Mutating a nanobody against a Brucella transcriptional regulator

The target was a helix-turn-helix transcriptional regulator from Brucella.

Target sequence, possibly a single domain of the protein: MAAKQARSSDRHSSKLYLHEWLKKKQLTAEGLAEKLNTSKSVVSKLANGRQQYTQDWLERISFVFNCDPVALLRDPDCESADEILKKLDKDARERALKVLKALT

Starting nanobody, numbered sequentially rather than by an antibody scheme: EVQLVESGGGVVQPGGSLRLSCAASGSISRRRIMAWYRQAPGKQRELVALILTSGGTDSADSVKGRFTISRVNAKDTVYLQMNSLRPEDTALYYCYMRQYRGYTPTNYWGQGTLVTVSS

The two are predicted to dock like this:
Amino acid sequence: MAAKQARSSDRHSSKLYLHEWLKKKQLTAEGLAEKLNTSKSVVSKLANGRQQYTQDWLERISFVFNCDPVALLRDPDCESADEILKKLDKDARERALKVLKALT
Amino acid sequence: EVQLVESGGGVVQPGGSLRLSCAASGSISRRRIMAWYRQAPGKQRELVALILTSGGTDSADSVKGRFTISRVNAKDTVYLQMNSLRPEDTALYYCYMRQYRGYTPTNYWGQGTLVTVSS
């Protein structure tokens, strides 16, 4: 419902990018549910935000995806700063690091 | 680095019990999952049970109700209590740890401890 903003966890929680992660890992919601020993309904509710994710859910899902639990809270197609820096030559990396440090 | 040392394997009759231990040492993160896997001859290694950072647990359907994973928080030791053992539980049992430092997990495996269930 449009009034779901009253649920405190939805307002205090980052978006779970579960749909995007499933696509990246070429895994269906049913396939993930089997690996998590849970139902497709639970996985769908987590993906849609109809069920709150918990730290335990993030750890369980990230275990299947072989990633840090926090990575699930970012779009998997958005490269991390570390990944972007590794692709840069030495001069470009130094310039990018200066920009990043200035923002802190 | 992390080292994992399993113990407690052996030969038991069907219906018997064993308790496996896995002691972790080295540079251990508080953010970690520990687990037991097993591999029977000619089969793929499979997850048996895991324990999350929080202490929450899960186990494979094939061992649910018979096997219990637990952890002693202060000693970085995880146990697998195996009850009502069956011949199909015969396998090499591996301790596993995944820990998190930044966004890249690091995985560690023990050498395995053999469990044989036979009459």
């Amino acid at each position: 419902m449009a009034a779901k903003q009253a649920r405190s966890s939805d307002r205090h929680s980052s978006k779970l990018y579960l749909h995007e992660w499933l696509k990246k890992k070429q895994l269906t919601a049913e396939g993930l549910a089997e690996k998590l020993n849970t139902s497709k309904s639970v996985v769908s509710k987590l993906a849609n935000g109809r069920q709150q994710y918990t730290q335990d859910w993030l750890e369980r899902i990230s275990f299947v995806f072989n990633c840090d639990p926090v990575a699930l809270l970012r779009d998997p197609d958005c490269e991390s700063a570390d990944e972007i820096l590794k692709k840069l030559d030495k001069d470009a990396r130094e310039r990018a690091l200066k920009v990043l440090k200035a923002l802190t | 680095e992390v080292q994992l040392v399993e113990s407690g394997g052996g030969v038991v009759q069907p219906g018997g019990s064993l308790r496996l231990s896995c002691a972790a040492s080295g540079s251990i993160s508080r953010r970690r999952i520990m687990a037991w896997y097993r591999q029977a001859p000619g089969k793929q290694r499979e997850l048996v049970a895991l324990i999350l950072t929080s202490g929450g647990t899960d186990s494979a359907d094939s061992v649910k109700g018979r096997f219990t994973i637990s952890r002693v928080n202060a000693k970085d030791t995880v146990y697998l209590q195996m009850n009502s053992l069956r011949p199909e539980d015969t396998a090499l049992y591996y301790c596993y740890m995944r820990q998190y430092r930044g966004y890249t997990p690091t995985n560690y495996w023990g050498q395995g401890t053999l469990v044989t269930v036979s009459s």

All structures and outcomes described here were computed, and none was confirmed by experiment.

The first round made the mutation Y96I at the base of the nanobody's CDR3, where tyrosine rested against the target's F63. Predicted affinity was about the same, and the starting design remained the template for further mutations. Isoleucine only grazed F63, which suggested that close aromatic packing from this position was dispensable.

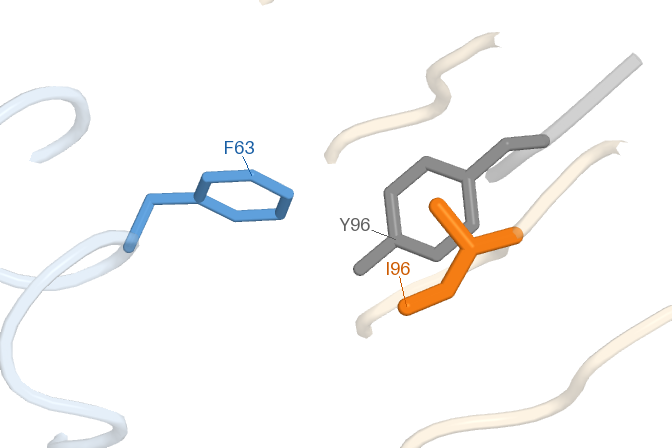
Y96I beside target F63, with the old side chain in gray, the new one in orange and the target in blue. Here and below, any dashes link polar atoms that lie close in one sampled model; the text counts only contacts that most of the models share.

Round 2 tried R98Q in CDR3. The arginine lay against target F63 and N66, and hydrogen bonded to N66 and to the backbone of S62 and F63. Predicted binding was stronger, and R98Q entered the template. Glutamine still packed against F63 and N66, while the nanobody's framework residues Y37 and L47 now reached F63 and its Y100 hydrogen bonded to target S62. A shorter, neutral side chain may have let the nanobody settle more closely around the phenyl ring.

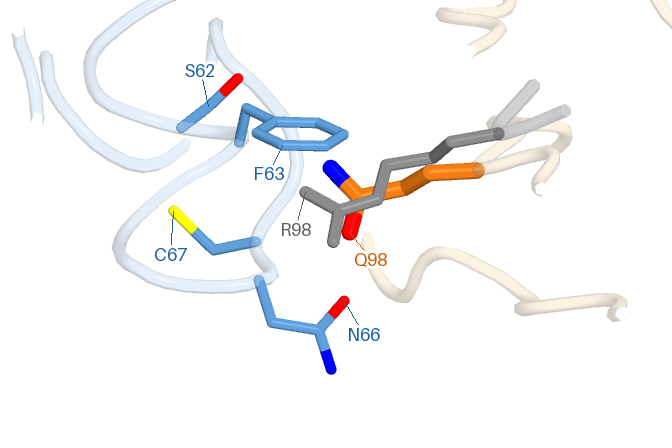
R98Q with target S62, F63, N66 and C67.

In round 3, L52V shortened a CDR2 leucine that leaned on target D56 and R60. The modelled interaction got far weaker, and the template kept its leucine. Valine touched target E59 instead. Being shorter and branched next to the backbone, it probably could not span the same stretch of helix.

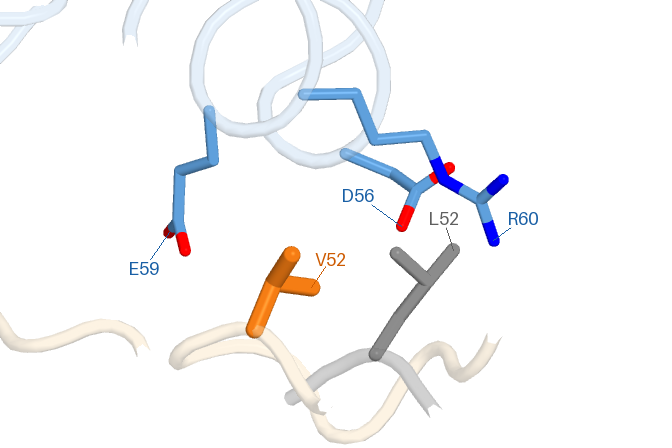
L52V with target D56, E59 and R60.

Round 4 made S54T in the same loop, where serine hydrogen bonded to target D56. The mutation was predicted to improve binding and was carried forward. Threonine kept the bond and added packing against target Q55. Nanobody T53 also gained packing against target E59, and Q98 a hydrogen bond to target N66, although Y100 lost its bond to target S62. The extra methyl group likely filled space without sacrificing the hydroxyl.

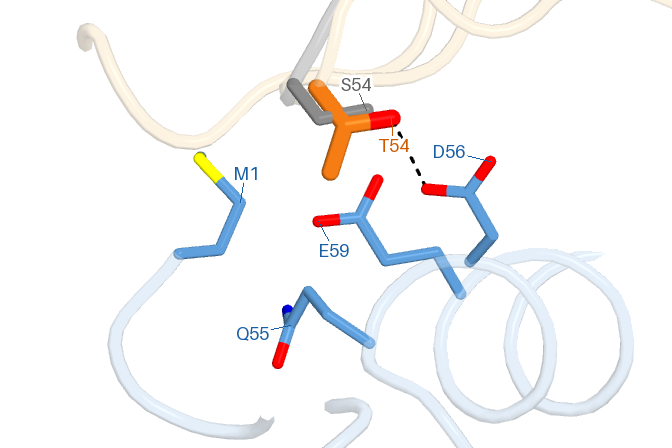
S54T with target M1, Q55, D56 and E59.

G102Y, in round 5, replaced a CDR3 glycine that only brushed target D68. Predicted affinity hardly changed, so the template stayed as it was. The tyrosine found no lasting partner on the target, which probably explains why so much added bulk counted for so little.

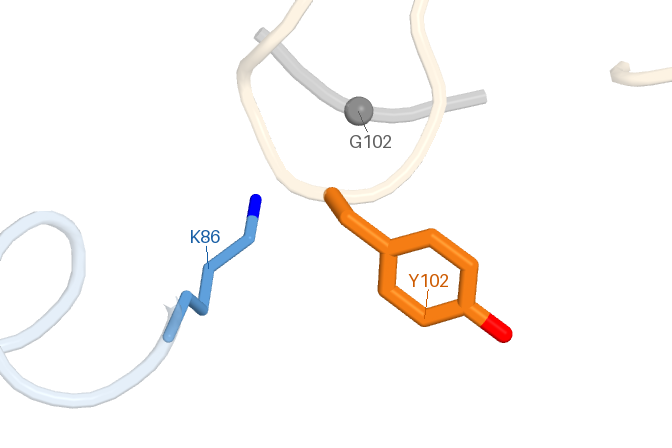
G102Y with target K86.

Round 6 combined Y103L/N107S in CDR3. In the template, Y103 shared a backbone-to-backbone hydrogen bond with target D68, and N107 hydrogen bonded to target N66. The double mutant was expected to be a weaker binder and was dropped. Leucine lay against target D82, serine scarcely reached N66, and nanobody Y100 lost its packing against target C67. The missing hydrogen bonds were a plausible cause, but neither mutation could be blamed alone.

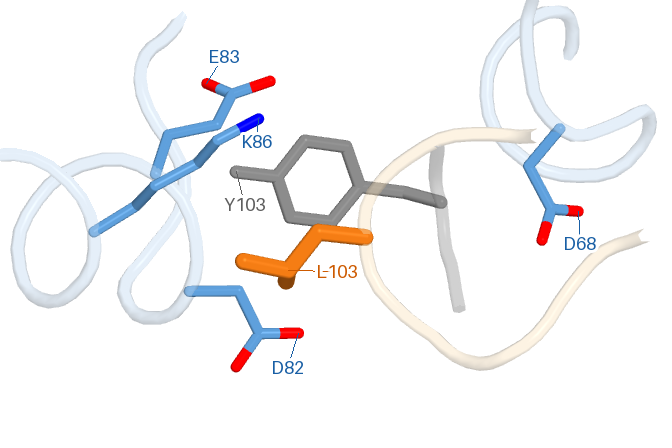
Y103L with target D68, D82, E83 and K86.

Round 7 tested L50F, at a CDR2 leucine in contact with target F63. Predicted affinity was lower, and leucine was retained. The new phenylalanine touched both R60 and F63 of the target, but nanobody T53 lost a hydrogen bond and its packing with target E59. The larger ring may have nudged the loop out of place, so that a local gain cost more elsewhere.

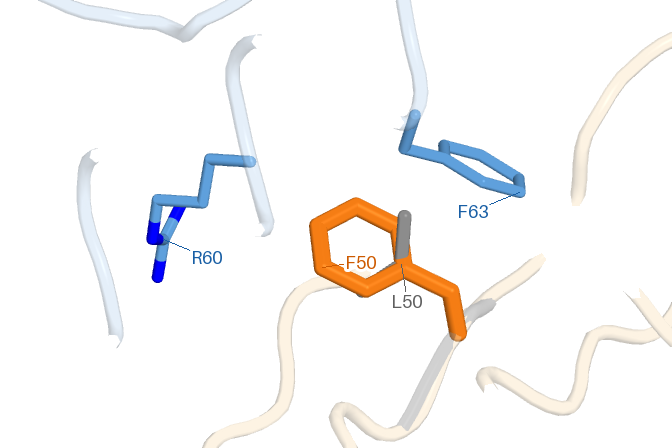
L50F with target R60 and F63, the old binder overlaid on the new pose.

In round 8, I33F/G102R changed a CDR1 isoleucine packed against target E59 and F63, along with the CDR3 glycine near target D68. Predicted binding was far weaker, and both mutations were discarded. The nanobody could not be placed reliably on the target, so there were no new contacts to interpret. Crowding near F63 was one possibility, though the arginine could also have contributed.

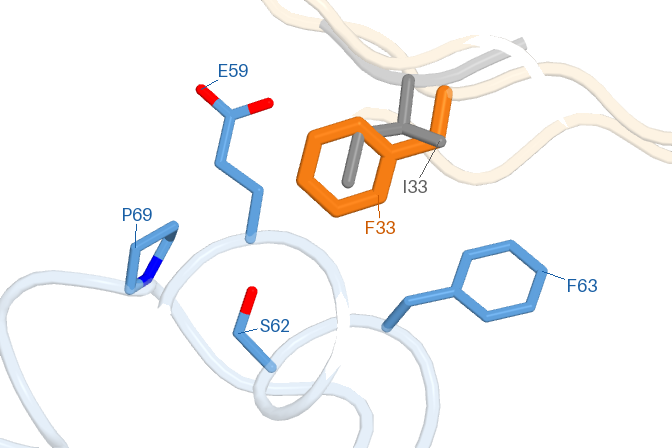
I33F with target E59, S62, F63 and P69.

Round 9 returned to the CDR3 tyrosine beside target F63, this time with Y96D. The change was predicted to impair binding severely and was not kept. Aspartate made little contact with F63, and nanobody Y100 slipped off target C67. Isoleucine had also given up most of the F63 contact, without penalty, so the likelier problem was placing a charge in hydrophobic surroundings.

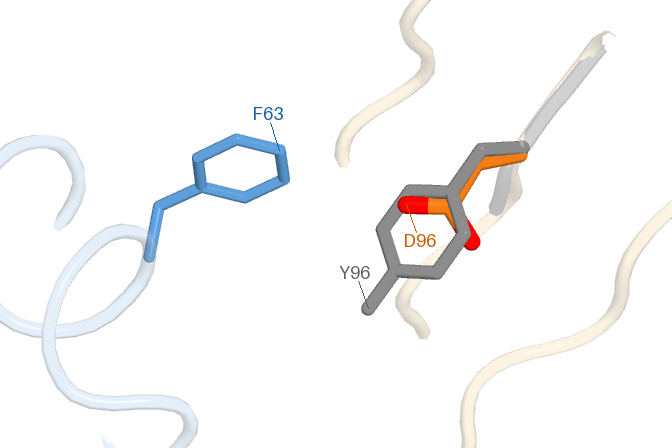
Y96D with target F63, the old binder overlaid on the new pose.

Round 10 paired D58E/Q98H. In CDR2, D58 packed against target R60 and formed a salt bridge with it, while Q98 touched target F63 and N66 and hydrogen bonded to the latter. The modelled interaction was about as strong as before, and the template was unchanged. Both new residues reproduced these contacts, although nanobody Y100 lost its packing with target C67. Glutamate preserved the charge and histidine the ability to hydrogen bond, which probably made them adequate substitutes.

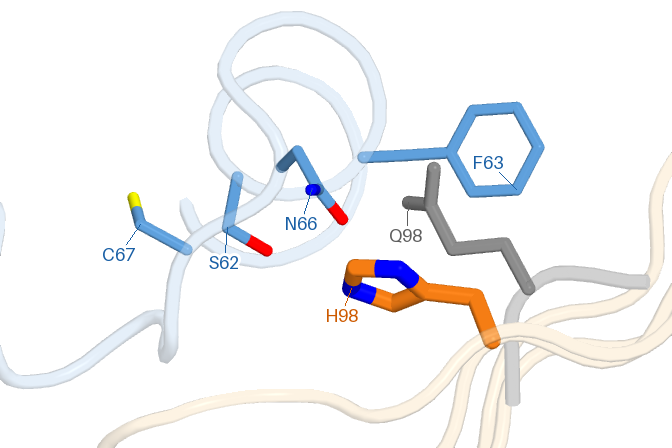
Q98H with target S62, F63, N66 and C67.

Round 11 introduced T53M/R101G. The CDR2 threonine packed against target E59 and hydrogen bonded to it through both backbone and side chain, whereas the CDR3 arginine had no stable partner on the target. Predicted affinity was higher, and the double mutant became the template. Methionine kept the backbone bond and the packing with E59 and extended to target P69. Nanobody T54 gained a backbone bond to E59, and G101 lightly touched target D68. The longer nonpolar side chain offered a plausible explanation, but removing a charge or loosening CDR3 may also have helped.

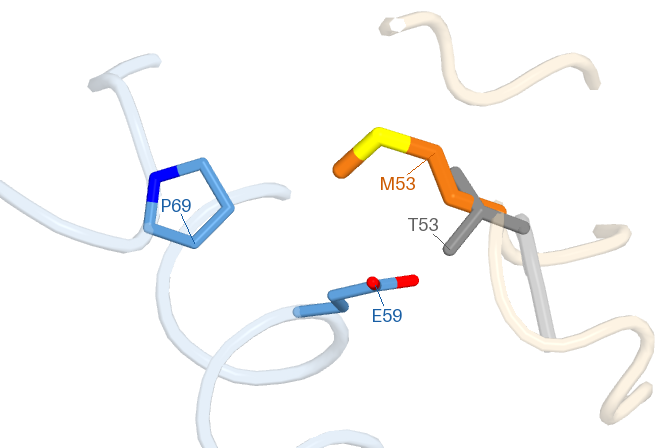
T53M with target E59 and P69.

In round 12, Y100W enlarged a CDR3 ring that lay across target C67, D68 and P69. The modelled interaction got weaker, so tyrosine stayed. Tryptophan touched the same residues and even added a hydrogen bond to the backbone of C67. The contacts did not explain the loss.

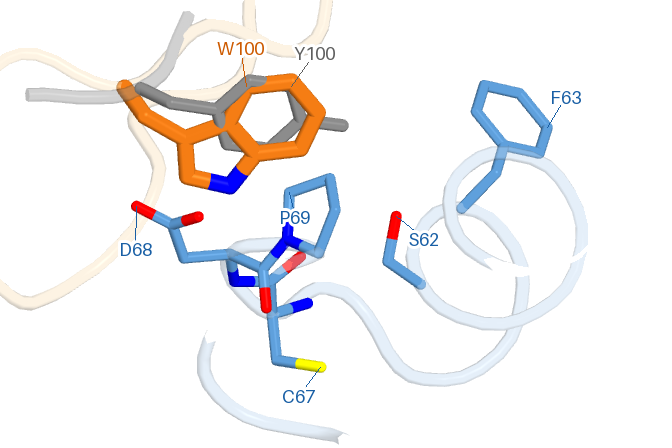
Y100W with target S62, F63, C67, D68 and P69.

Round 13 restored the starting CDR2 with M53T/T54S. M53 had been touching target E59 and P69, while T54 packed against target Q55 and D56 and hydrogen bonded to D56 and E59. This variant was expected to be a much weaker binder and was rejected. Threonine 53 regained its side-chain bond to E59 but lost the packing, and serine 54 kept only the bond to D56. Nanobody Q98 and Y100 lost some packing too. Since G101 was still present, the result pointed to the value of M53 and T54 as a pair, probably through their closer fit.

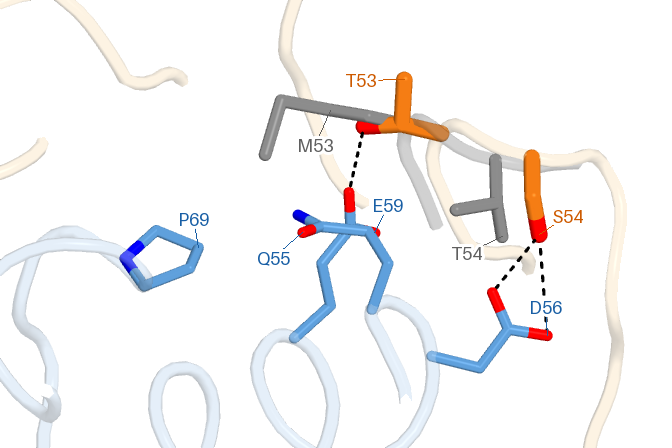
M53T/T54S with target Q55, D56, E59 and P69.

D58H, in round 14, replaced the CDR2 aspartate that formed a salt bridge with target R60. Predicted binding was essentially unchanged, and aspartate remained in the template. Histidine packed against R60 and hydrogen bonded to target D56, while nanobody Y103 met target E83. These contacts may have offset the lost charge pair.

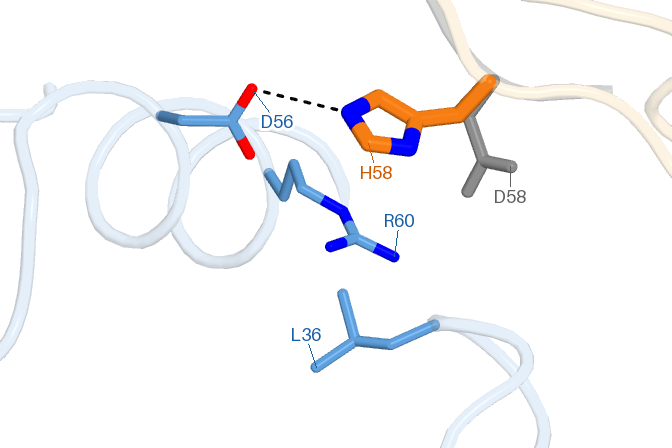
D58H with target L36, D56 and R60.

Round 15 tried Y103K, at a CDR3 tyrosine that had no persistent target contact in the current template. Predicted affinity stayed level, and the mutation was not adopted. Lysine formed a salt bridge with target E83. Such pairs often yield little at the edge of an interface, where water competes for both charges, and that may have applied here.

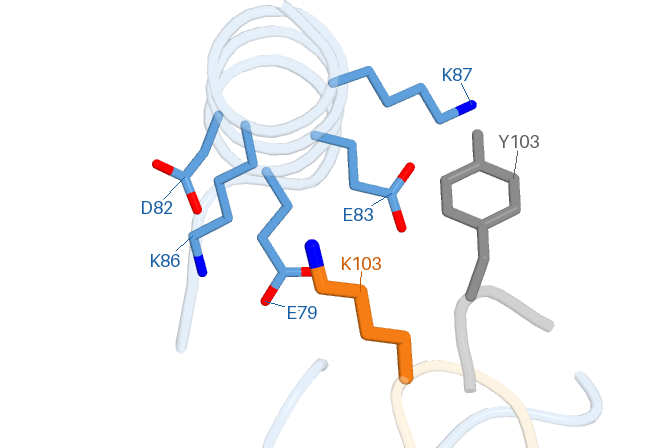
Y103K with target E79, D82, E83, K86 and K87.

Round 16 made Q98L. The glutamine packed against target F63 and N66 and hydrogen bonded to N66 and the F63 backbone. Predicted binding was weaker, so glutamine was kept. Leucine retained only the F63 packing, although nanobody Y100 regained its bond to target S62. Arginine, glutamine and histidine had all been able to bond to N66, which suggested that the position favored a polar group.

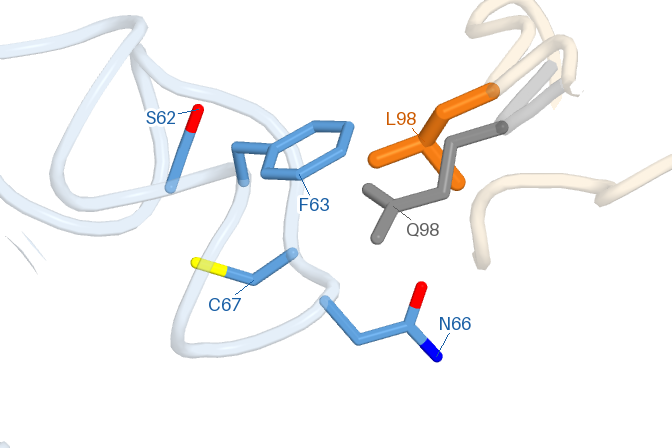
Q98L with target S62, F63, N66 and C67.

In round 17, L52A/T54N altered CDR2. L52 lay along target D56, E59 and R60, and T54 engaged target Q55, D56 and E59. Predicted affinity was much lower, and the template stood. Alanine touched only E59, and asparagine just skimmed Q55 and E59, with no bond to D56. The loss was consistent with the earlier cost of shortening L52, though the share due to each mutation was unknown.

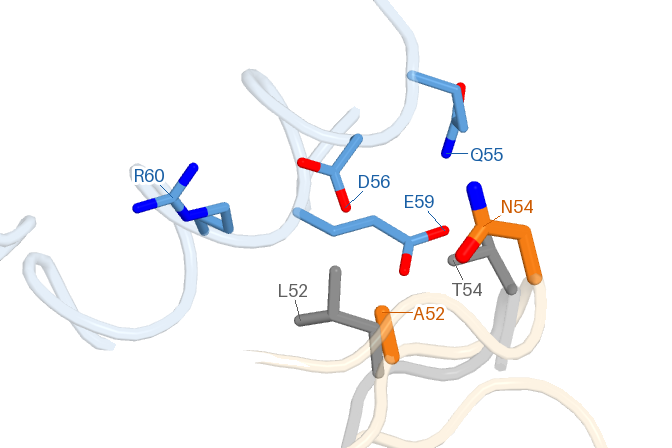
L52A/T54N with target Q55, D56, E59 and R60.

The best design carried T53M/S54T/R98Q/R101G. It was expected to be a far stronger binder than the starting nanobody, and its interface was modelled with confidence.

Its sequence was: EVQLVESGGGVVQPGGSLRLSCAASGSISRRRIMAWYRQAPGKQRELVALILMTGGTDSADSVKGRFTISRVNAKDTVYLQMNSLRPEDTALYYCYMQQYGGYTPTNYWGQGTLVTVSS

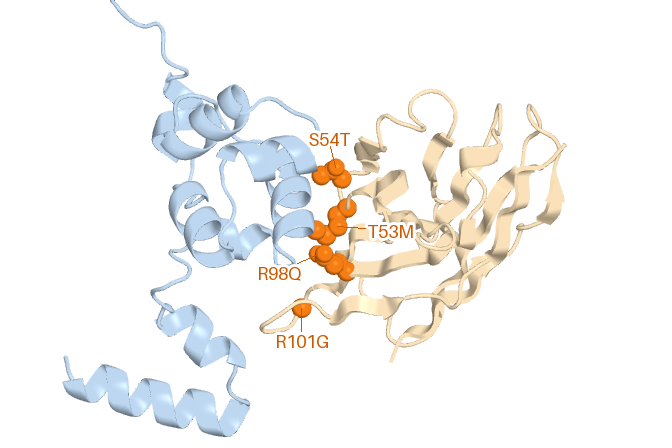
The final complex, with the target in pale blue, the nanobody in pale orange and the mutated side chains as orange spheres.

The predictions favored a binder that surrounded target F63 with uncharged, largely hydrophobic side chains, here the nanobody's I33, A35, Y37, L47, L50 and Y96. At the edge of this cluster, position 98 did well with a polar residue of moderate length that could touch F63 and hydrogen bond to target N66. Nanobody Y100, P105 and N107 covered the target loop from N66 to P69, and R31 paired with target D68.

Along the target helix from Q55 to R60, the predictions favored close packing by CDR2: a full-length leucine at 52, with methionine at 53 reaching target P69 and threonine at 54 supplying both a hydroxyl and a methyl group. Position 58 accepted an acid or histidine next to target R60, while single mutations at 102 and 103 brought no predicted gain.

The changes to avoid in the nanobody were shortening L52, placing an acid at 96, removing the polar group at 98 and enlarging L50 or Y100. Added contacts alone did not ensure stronger predicted binding, and the favored side chains were those that fitted around target F63 and its helix without apparent crowding.